Study guide: a nanobody against an Immunity protein 63 domain-containing protein

The surface that the binder covers on this target, an Immunity protein 63 domain-containing protein from Alphaproteobacteria, is a set of strands and neighboring loops where greasy patches lie beside charged side chains. The binder is a nanobody, a single antibody domain that reaches its target mainly through three loops, CDR1, CDR2 and CDR3. Every structure and every outcome here is computed from modeled complexes of the two proteins, not measured. Residues are numbered sequentially along each chain, not by an antibody scheme.

Target sequence: MMQNLLENDPVKEALEAFGLTLTPFRLSANSAQLGWSFDVNNATFVYRWEGETEVIIIEYRQNKNQTGMRNPFVEFVWFLDFLADSKFNLTTISGAVHPLEREEGLSEGLGQDRIIRYYKFLGAEAGGIEWVARKMKLNVATYRQRNQKRIPPTALPQSRKPLAKP
Starting binder sequence: QVQLVESGGGLVQPGGSLRLSCVDSRSIANYLAVNWYRQAPGKERELVAALIFFGSTNYADSVKGRFTISRDNAKNTVYLQMRDLKPEDTAVYYCNLESPSRGGRSPWGQGTQVTVSS

Predicted starting complex, target first:
Amino acid sequence: MMQNLLENDPVKEALEAFGLTLTPFRLSANSAQLGWSFDVNNATFVYRWEGETEVIIIEYRQNKNQTGMRNPFVEFVWFLDFLADSKFNLTTISGAVHPLEREEGLSEGLGQDRIIRYYKFLGAEAGGIEWVARKMKLNVATYRQRNQKRIPPTALPQSRKPLAKP
Amino acid sequence: QVQLVESGGGLVQPGGSLRLSCVDSRSIANYLAVNWYRQAPGKERELVAALIFFGSTNYADSVKGRFTISRDNAKNTVYLQMRDLKPEDTAVYYCNLESPSRGGRSPWGQGTQVTVSS
Repeated sequence: MMQNLLENDPVKEALEAFGLTLTPFRLSANSAQLGWSFDVNNATFVYRWEGETEVIIIEYRQNKNQTGMRNPFVEFVWFLDFLADSKFNLTTISGAVHPLEREEGLSEGLGQDRIIRYYKFLGAEAGGIEWVARKMKLNVATYRQRNQKRIPPTALPQSRKPLAKP
Repeated sequence: QVQLVESGGGLVQPGGSLRLSCVDSRSIANYLAVNWYRQAPGKERELVAALIFFGSTNYADSVKGRFTISRDNAKNTVYLQMRDLKPEDTAVYYCNLESPSRGGRSPWGQGTQVTVSS
């Protein structure tokens, strides 16, 4: 009998302990829950814990109201560093890259190709195409070895504050 | 317009098995999820099982361990394997596809009747 992985998600528990609010994610109101959604600064994540050794990042986006010039992958790297903590015992972090239409009127700052290239820059490999989604696979042990100094993160990533004006 | 055809229902004794099929004549490659719902007379349609891209699955608590959703991409077919059937599983079963567009969803088909009785 398979456990309810959405209810017994250790990643969700740790994100909540970090002070984040997680909400169920569904494609539509009457559909299955695909995973959990949370925000960090102006970024939104959707993810699913797949059991003992794998997490899938279903969606990552930056909202268009970010201020100033900033690397749009700062929050993304933070979440990878968070997941790479040995306490989760993960072997793989997978990313789904899909043409899911987002909210109308939002900036399209991060397209599929840019996200795929960034996964590859971080050491991920292509894991195939399933339906309309492309899968990227990141080996956690290799990622942790390359990035030991910042794993695990001790704080949320900082957002830029607007300069105060007299 | 997509037309889904559900099949494989029938009359079965308690403890029996059935395998439902959901076929889309066009292609399921343009969808992110496939859901099976059921509706008993006088009750609301309820989600029973979902197959999500990359093979993730969700099941209603009442069917966990007894039902398995799967797909065959070569045949554009999604299956619901039902084992250890109970009278409470008696319902019309429907499949439904969800597209990448927000709120996009295939029209409901006619469904397939499953009846579990001795």

In the starting model, binder CDR2 does much of the work. Phe53 and Phe54 cover target Ile56, Ile58, Ala96 and Ala133, while Ser56, Thr57 and Asn58 meet target Arg48 and Glu50. CDR1 lies near target Trp131, and CDR3 near target Leu27 and Ser28. Each mutant below is compared with the incumbent, the best design so far, and replaces it only if it ranks better.

1. Q: The starting design is the incumbent. What does the CDR2 replacement Phe54Leu do?
A: Phe54Leu is predicted to be very harmful, so the incumbent stays. Phe54 packs on target Ile56, Ala96, Glu130, Ala133 and Lys135, and its backbone hydrogen-bonds to Glu130. With Leu54 the model finds no placement it can trust. Leucine is also greasy, so the contacts alone do not explain so large a drop.

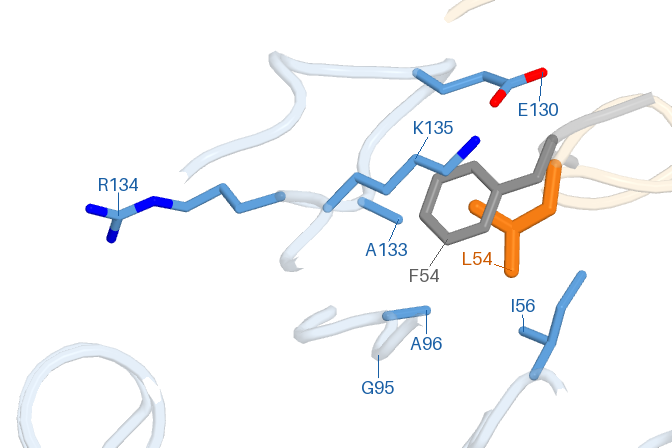
Binder Phe54Leu, with the old side chain in gray, the new one in orange and target residues including Ile56, Ala96 and Glu130 in blue. Throughout, dashed lines are the polar contacts of just the one model drawn; the discussion ignores those that don't recur across predictions.

2. Q: Three neighbors in CDR2 change together: Ile52Trp, Phe53Tyr and Phe54Thr. Does the mutant gain or lose?
A: This mutant is superior by the score and becomes the incumbent. Ile52 touches only target Leu34, whereas Trp52 packs on Leu27, Ala32 and Leu34. Position 53 trades target Ile58 and Ala96 for His98 and Trp131, keeping Ala133. Thr54 holds Ile56 and Ala96 and adds Ile58, but gives up Glu130, Ala133 and Lys135. Elsewhere, binder Arg105 gains a hydrogen bond to the backbone of target Asn30, while Tyr37 loses one there. A likely reason is the larger aromatic surface of Trp52, though the three replacements share the credit.

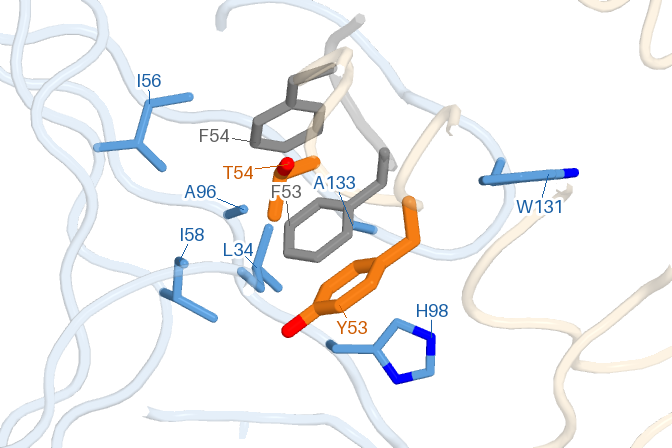
Binder Phe54Thr and Phe53Tyr, with target residues including Ile56, Ile58, His98 and Trp131.

3. Q: What follows from Thr54Met in CDR2 with Glu98Leu and Arg102Asn in CDR3?
A: The calculation strongly disfavors this mutant, and the incumbent remains. Thr54 packs on target Ile56, Ile58 and Ala96, Glu98 hydrogen-bonds to target Ser31, and Arg102 has no steady contact. The new model is too uncertain to show what replaces them. Leucine cannot offer the polar group that Glu98 does, which may contribute, but the three effects cannot be separated.

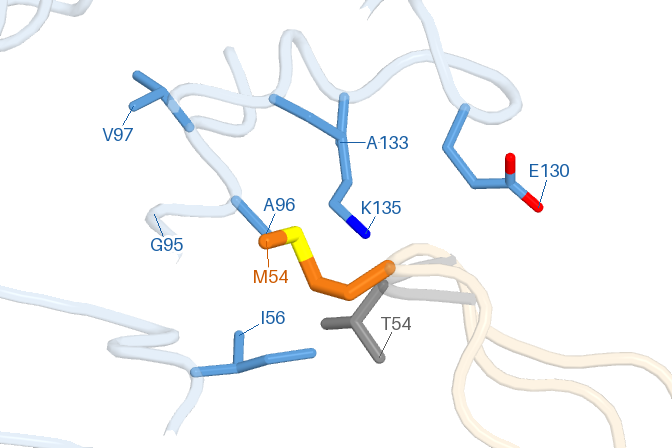
Binder Thr54Met, laid onto the earlier design's pose, with target residues including Ile56, Ala96 and Glu130.

4. Q: Now Ala33Phe in CDR1 joins Gly103His in CDR3. How does the pair fare?
A: The pair ranks worse, and the incumbent is kept. Ala33 only grazes target Leu27 and Trp131, while Phe33 packs on target Ala133. Gly103 sits loosely by target Ser28, and His103 finds no lasting partner. The whole binder also settles in a different pose. Perhaps the bulk of Phe33 does not fit where alanine does, but either replacement could be involved.

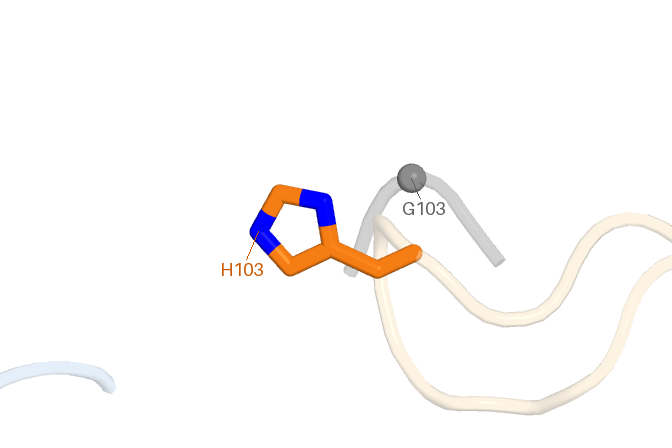
Binder Gly103His, with the old binder laid onto the new pose and no target residue close enough to be drawn.

5. Q: Two CDR2 replacements come next, Leu51Met and Tyr53His. Are they tolerated?
A: Together they are expected to hurt badly, and the incumbent stands. Leu51 packs on target Trp131, and Tyr53 on target His98, Trp131 and Ala133. No reliable pose emerges for the mutant. Histidine is smaller and more polar than tyrosine, so it may cover this surface less well, although Leu51Met could share the blame.

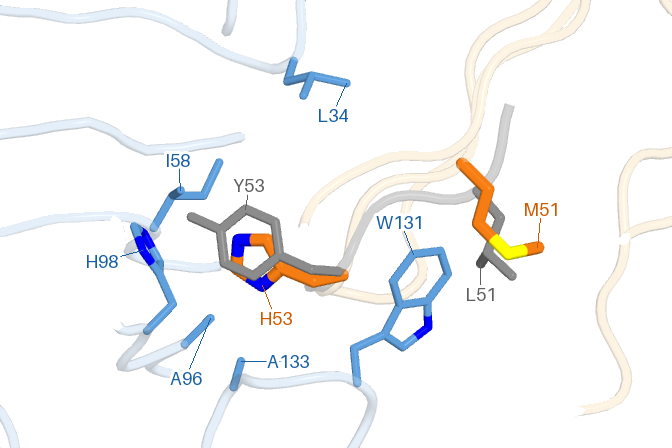
Binder Tyr53His and Leu51Met, with target residues including His98, Trp131 and Ala133.

6. Q: What is the effect of Thr57Val in CDR2 plus Glu98Arg in CDR3?
A: Far inferior by the score, this mutant leaves the incumbent in place. The backbone of Thr57 hydrogen-bonds to target Arg48, and Glu98 hydrogen-bonds to target Ser31. The model gives no dependable view of either position afterwards. Glu98Arg swaps a negative charge for a positive one, a plausible source of trouble, but the pair does not isolate it.

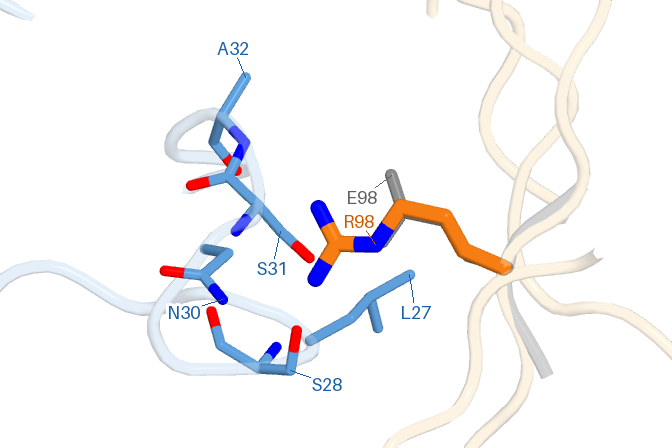
Binder Glu98Arg, laid onto the earlier design's pose, with target residues including Leu27, Ser28 and Ser31.

7. Q: Tyr53Phe and Thr54Gln alter adjacent CDR2 residues. What is predicted?
A: A large loss is predicted, and the incumbent is unchanged. Tyr53 packs on target His98, Trp131 and Ala133, and Thr54 on target Ile56, Ile58 and Ala96. The mutant's pose is too doubtful to read. Glutamine is a bulkier polar side chain than threonine and may sit poorly against those greasy residues, but Tyr53Phe is not cleared.

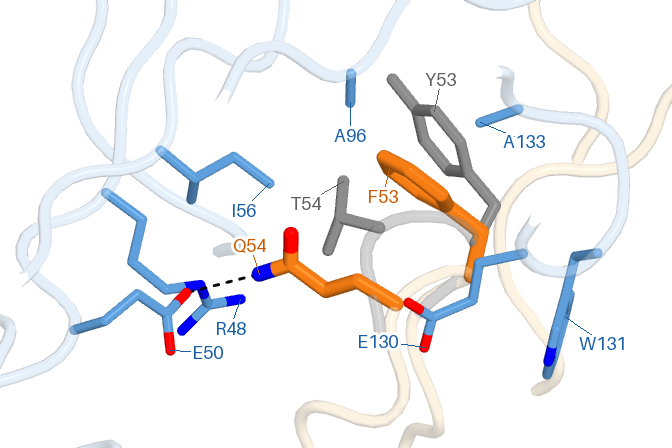
Binder Tyr53Phe and Thr54Gln, with target residues including Ile56, Ala96, Trp131 and Ala133.

8. Q: In CDR3, Pro100Arg is made alone. Does it matter?
A: It is predicted to be helpful, and the mutant becomes the incumbent. Pro100 makes only slight contact with target Leu100, whereas Arg100 packs on target Phe25 and Leu27. The longer side chain probably reaches more of the target, and since nothing else changes, the gain belongs to this replacement.

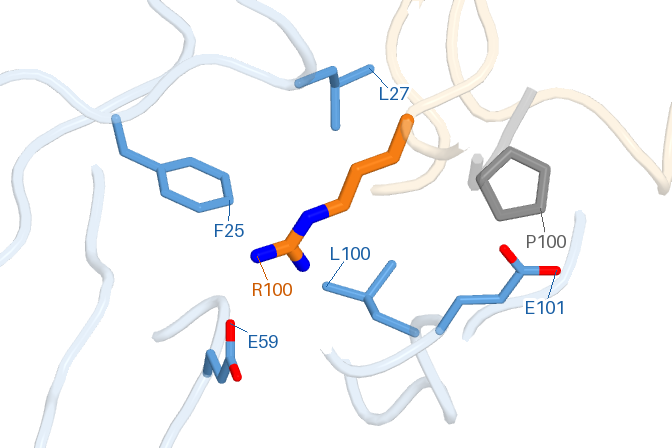
Binder Pro100Arg, with target residues including Phe25, Leu27 and Leu100.

9. Q: Can position 54 in CDR2 carry a charge, as in the single replacement Thr54Asp?
A: Thr54Asp ranks far worse, so the incumbent holds. Thr54 packs on target Ile56, Ile58 and Ala96, and its backbone hydrogen-bonds to target Lys135. The mutant yields no convincing pose. A negative charge is likely to be poorly suited to a greasy patch, and here no second replacement clouds the result.

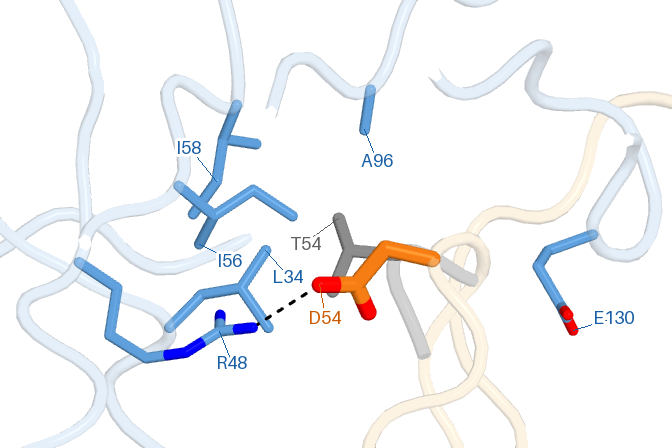
Binder Thr54Asp, with target residues including Ile56, Ile58, Ala96 and Glu130.

10. Q: Ala33Thr and Val34Pro in CDR1 are combined with Tyr53His in CDR2. What happens?
A: The combination is heavily disfavored by the calculation, and the incumbent survives. All three positions lie near target Trp131: Ala33 lightly, Val34 and Tyr53 by packing, with Tyr53 also covering target His98 and Ala133. The replacements leave the pose unresolved. Disturbing several neighbors of Trp131 at once may be costly, but no single one can be blamed.

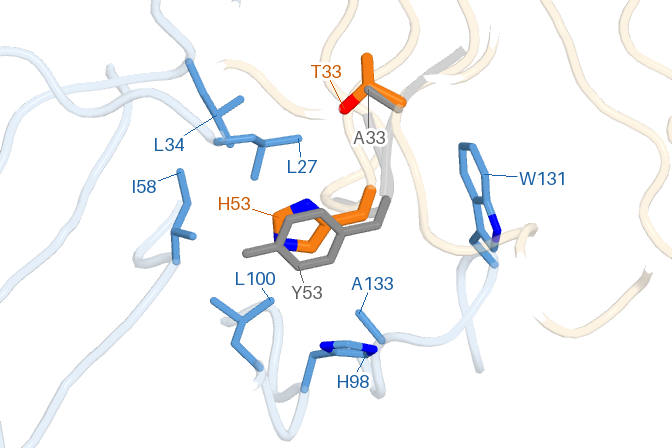
Binder Tyr53His and Ala33Thr, laid onto the earlier design's pose, with target residues including Leu27, His98 and Trp131.

11. Q: How does the incumbent respond to Leu32Gly in CDR1 and Asn58Arg in CDR2?
A: Very poorly: the mutant is expected to hurt by a wide margin and is dropped. Leu32 packs on target Leu27, and Asn58 hydrogen-bonds to target Arg48. Neither contact can be followed into a trustworthy model. Asn58Arg sets one positive charge near another, so repulsion is a reasonable inference, while glycine removes the greasy side chain at 32.

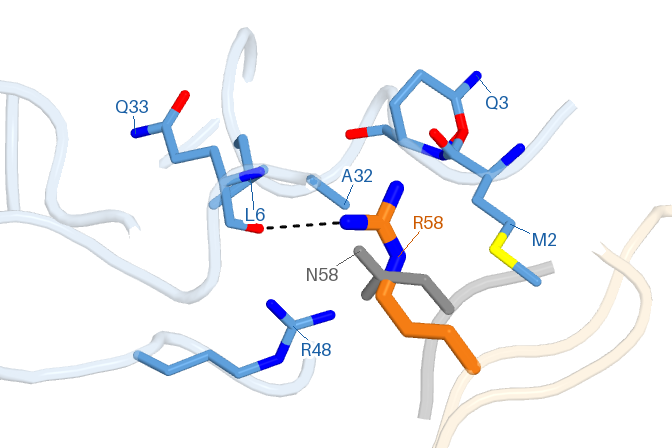
Binder Asn58Arg, with target residues including Met2, Gln33 and Arg48.

12. Q: Trp52Leu changes one CDR2 residue. Is the large ring needed?
A: Trp52Leu is inferior by the score, though not drastically, and the incumbent stays. Trp52 packs on target Leu27, Ala32, Gln33 and Leu34, while Leu52 keeps only Leu34 and adds Ile58. Binder Tyr53 gains contacts with target Ile58 and Ala96, but Leu51 loses its packing on Trp131, and Arg105 its hydrogen bond to the backbone of Asn30. The smaller side chain probably covers too little.

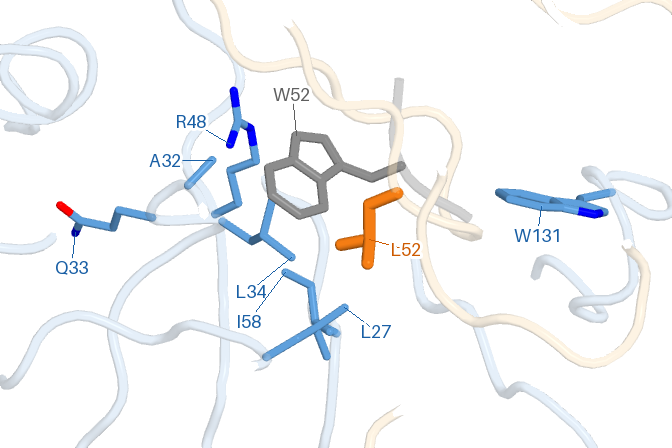
Binder Trp52Leu, with target residues including Leu27, Ala32, Leu34 and Ile58.

13. Q: Leu51Phe and Ser56Tyr both put larger side chains into CDR2. Is there room?
A: Apparently not, since the pair is predicted to be very harmful and the incumbent remains. Leu51 packs on target Trp131; Ser56 packs on target Arg48 and hydrogen-bonds to target Glu50. With both enlarged, the model commits to no clear arrangement. Crowding is a fair guess, but which replacement causes it stays open.

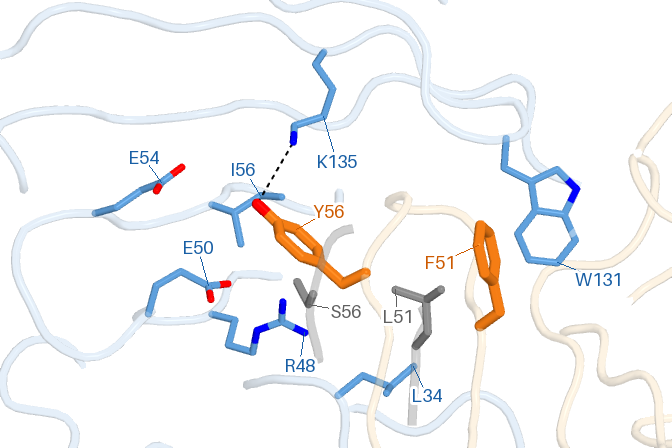
Binder Ser56Tyr and Leu51Phe, with target residues including Arg48, Glu50 and Trp131.

14. Q: What do Tyr53Val and Ser56Pro in CDR2 do alongside Gly103His in CDR3?
A: This mutant ranks far worse, and the incumbent is retained. Val53 keeps target Trp131 but loses His98 and Ala133. Pro56 packs on target Arg48 and Ile56 without the hydrogen bond to Glu50. Position 103 has no steady contact before or after. Binder Trp52 gains target Ile58 and His98, yet the backbone hydrogen bond from Ile28 to Trp131 disappears. Valine's smaller, non-aromatic side chain may explain part of the loss.

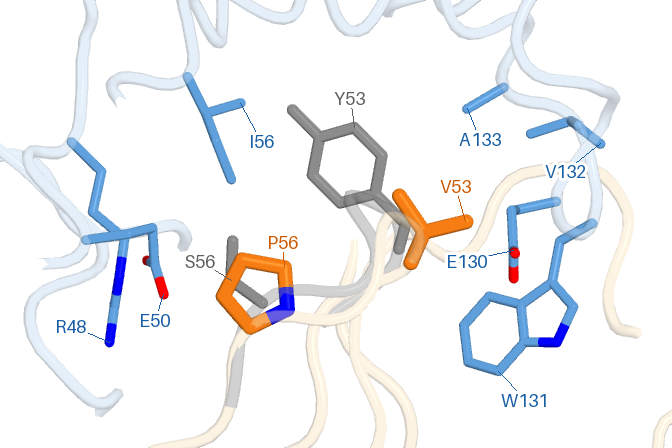
Binder Tyr53Val and Ser56Pro, with target residues including Arg48, Glu50, Trp131 and Ala133.

15. Q: Ile28Leu in CDR1 is paired with Asn58Asp in CDR2. What is the verdict?
A: The pair is favored by the calculation and becomes the incumbent. Leu28 keeps the backbone hydrogen bond that Ile28 makes to target Trp131. Asn58 hydrogen-bonds to target Arg48, and Asp58 forms a salt bridge with it. The attraction of opposite charges is the likelier reason, though the pair does not prove it.

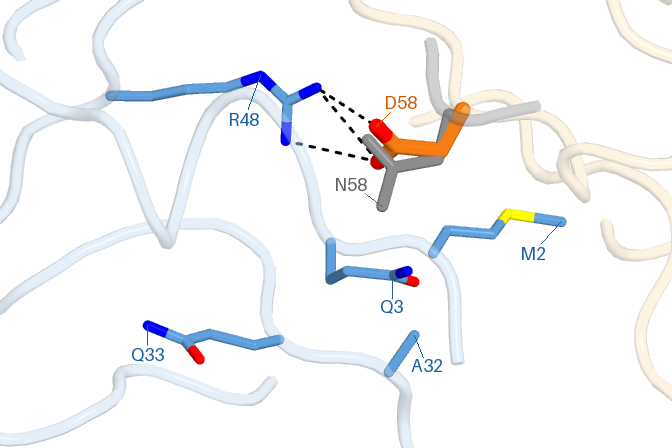
Binder Asn58Asp, with target residues including Met2, Gln33 and Arg48.

16. Q: Ala33Phe in CDR1, Tyr59Leu by CDR2 and Arg102Tyr in CDR3 are made together. Do they help?
A: They are expected to hurt greatly, and the incumbent keeps its place. Ala33 merely brushes target Leu27 and Trp131, Tyr59 has a faint contact with target Met2, and Arg102 has no lasting one. The new pose cannot be trusted. Such slender contacts do not explain so large a loss.

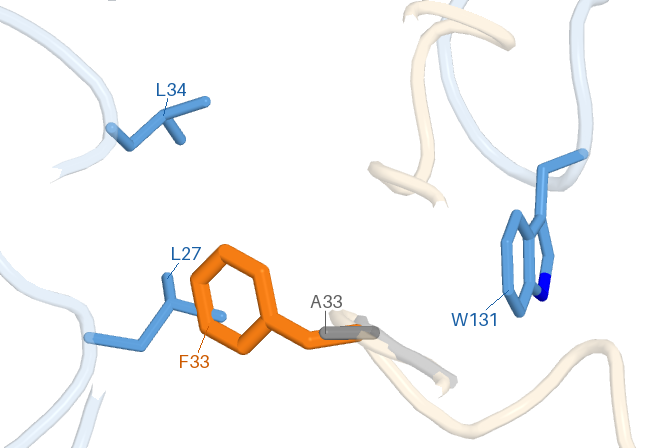
Binder Ala33Phe, laid onto the earlier design's pose, with target residues Leu27, Leu34 and Trp131.

17. Q: Ser56Ile in CDR2 comes with Gly103Asp and Arg105Thr in CDR3. Can greasy contact make up for polar contact?
A: Not here: the mutant is far inferior by the score, and the incumbent stays. Binder Ile56 packs on target Leu34, Arg48, Ile56 and Ile58, but the hydrogen bond from Ser56 to target Glu50 is gone. So are those from Arg105 to the backbone of target Asn30 and from the Thr57 backbone to Arg48. Asp103 adds nothing steady. The lost polar contacts may outweigh the added packing, with the blame shared.

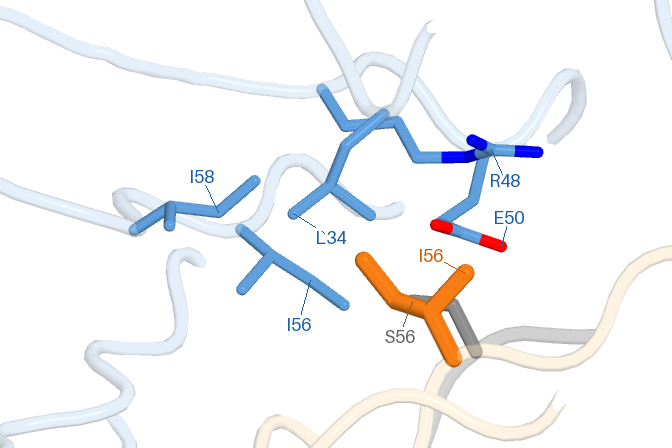
Binder Ser56Ile, with target residues including Leu34, Arg48, Glu50 and Ile58.

18. Q: What comes of Tyr31Met in CDR1 with Glu98Ser and Gly103Thr in CDR3?
A: A severe loss is predicted, and the incumbent is not replaced. The backbone of Tyr31 hydrogen-bonds to target Trp131, whereas Met31 has only weak contact there and with Val132. Glu98 packs on target Leu27 and Ser31 and hydrogen-bonds to Ser31; Ser98 just skims Leu27. Thr103 has no stable partner. The shorter, uncharged Ser98 may be unable to do glutamate's work, but the bundle leaves this uncertain.

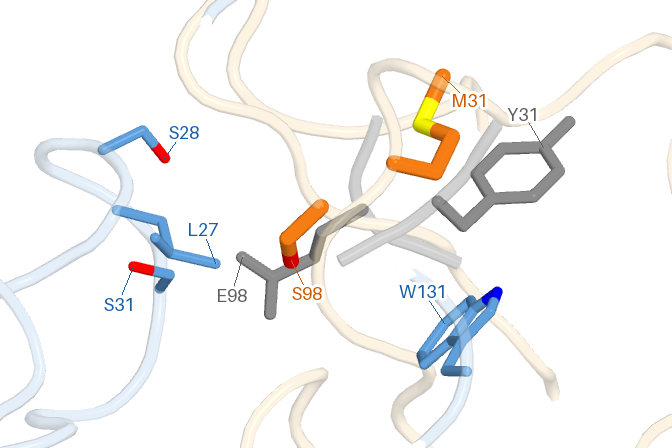
Binder Glu98Ser and Tyr31Met, with target residues Leu27, Ser28, Ser31 and Trp131.

The overall best is therefore the mutant from trial 15, carrying Ile28Leu, Ile52Trp, Phe53Tyr, Phe54Thr, Asn58Asp and Pro100Arg. It ranks far better than the starting design, and its modeled interface is held with moderate confidence.

Best binder sequence: QVQLVESGGGLVQPGGSLRLSCVDSRSLANYLAVNWYRQAPGKERELVAALWYTGSTDYADSVKGRFTISRDNAKNTVYLQMRDLKPEDTAVYYCNLESRSRGGRSPWGQGTQVTVSS

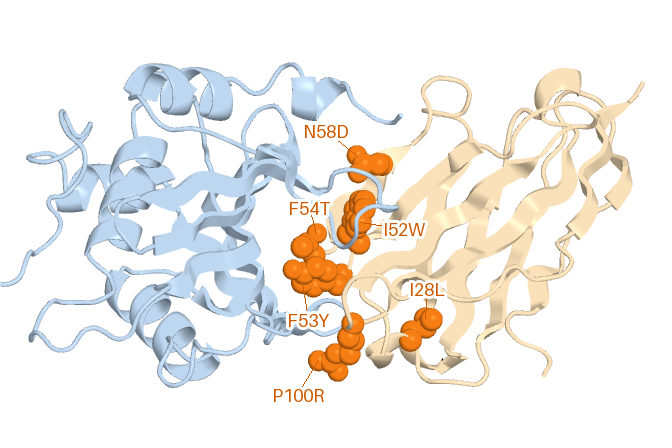
The whole final complex, with the target in pale blue, the binder in pale orange and the side chains that differ from the start as orange spheres.

What does this target want from a binder? The predictions favor a CDR2 that does most of the work. At 52 they favor a broad aromatic side chain over target Leu27, Ala32 and Leu34; the single replacement Trp52Leu supports this. At 54 they favor small threonine near target Ile58 and Ala96. Aspartate alone is strongly disfavored there, and methionine and glutamine fail in company. At 53 tyrosine is the safest choice, since histidine, phenylalanine and valine all appear in losing mutants, though never alone.

Facing target Arg48, the predictions favor a negative charge at 58 and advise against a positive one, though neither was tested alone. Serine at 56 keeps its link to target Glu50; tyrosine, proline and isoleucine there all accompany large losses. In CDR3, glutamate at 98 suits target Ser31 better than leucine, arginine or serine appear to, again only in combinations. Arginine at 100 helps by itself, although the final model shows no steady contact for it, so its role is less certain.

Around target Trp131, it seems wise to keep Leu51 and Val34, and to avoid bulk at Ala33. Changes at Gly103 never accompany a gain, but its contacts do not say why.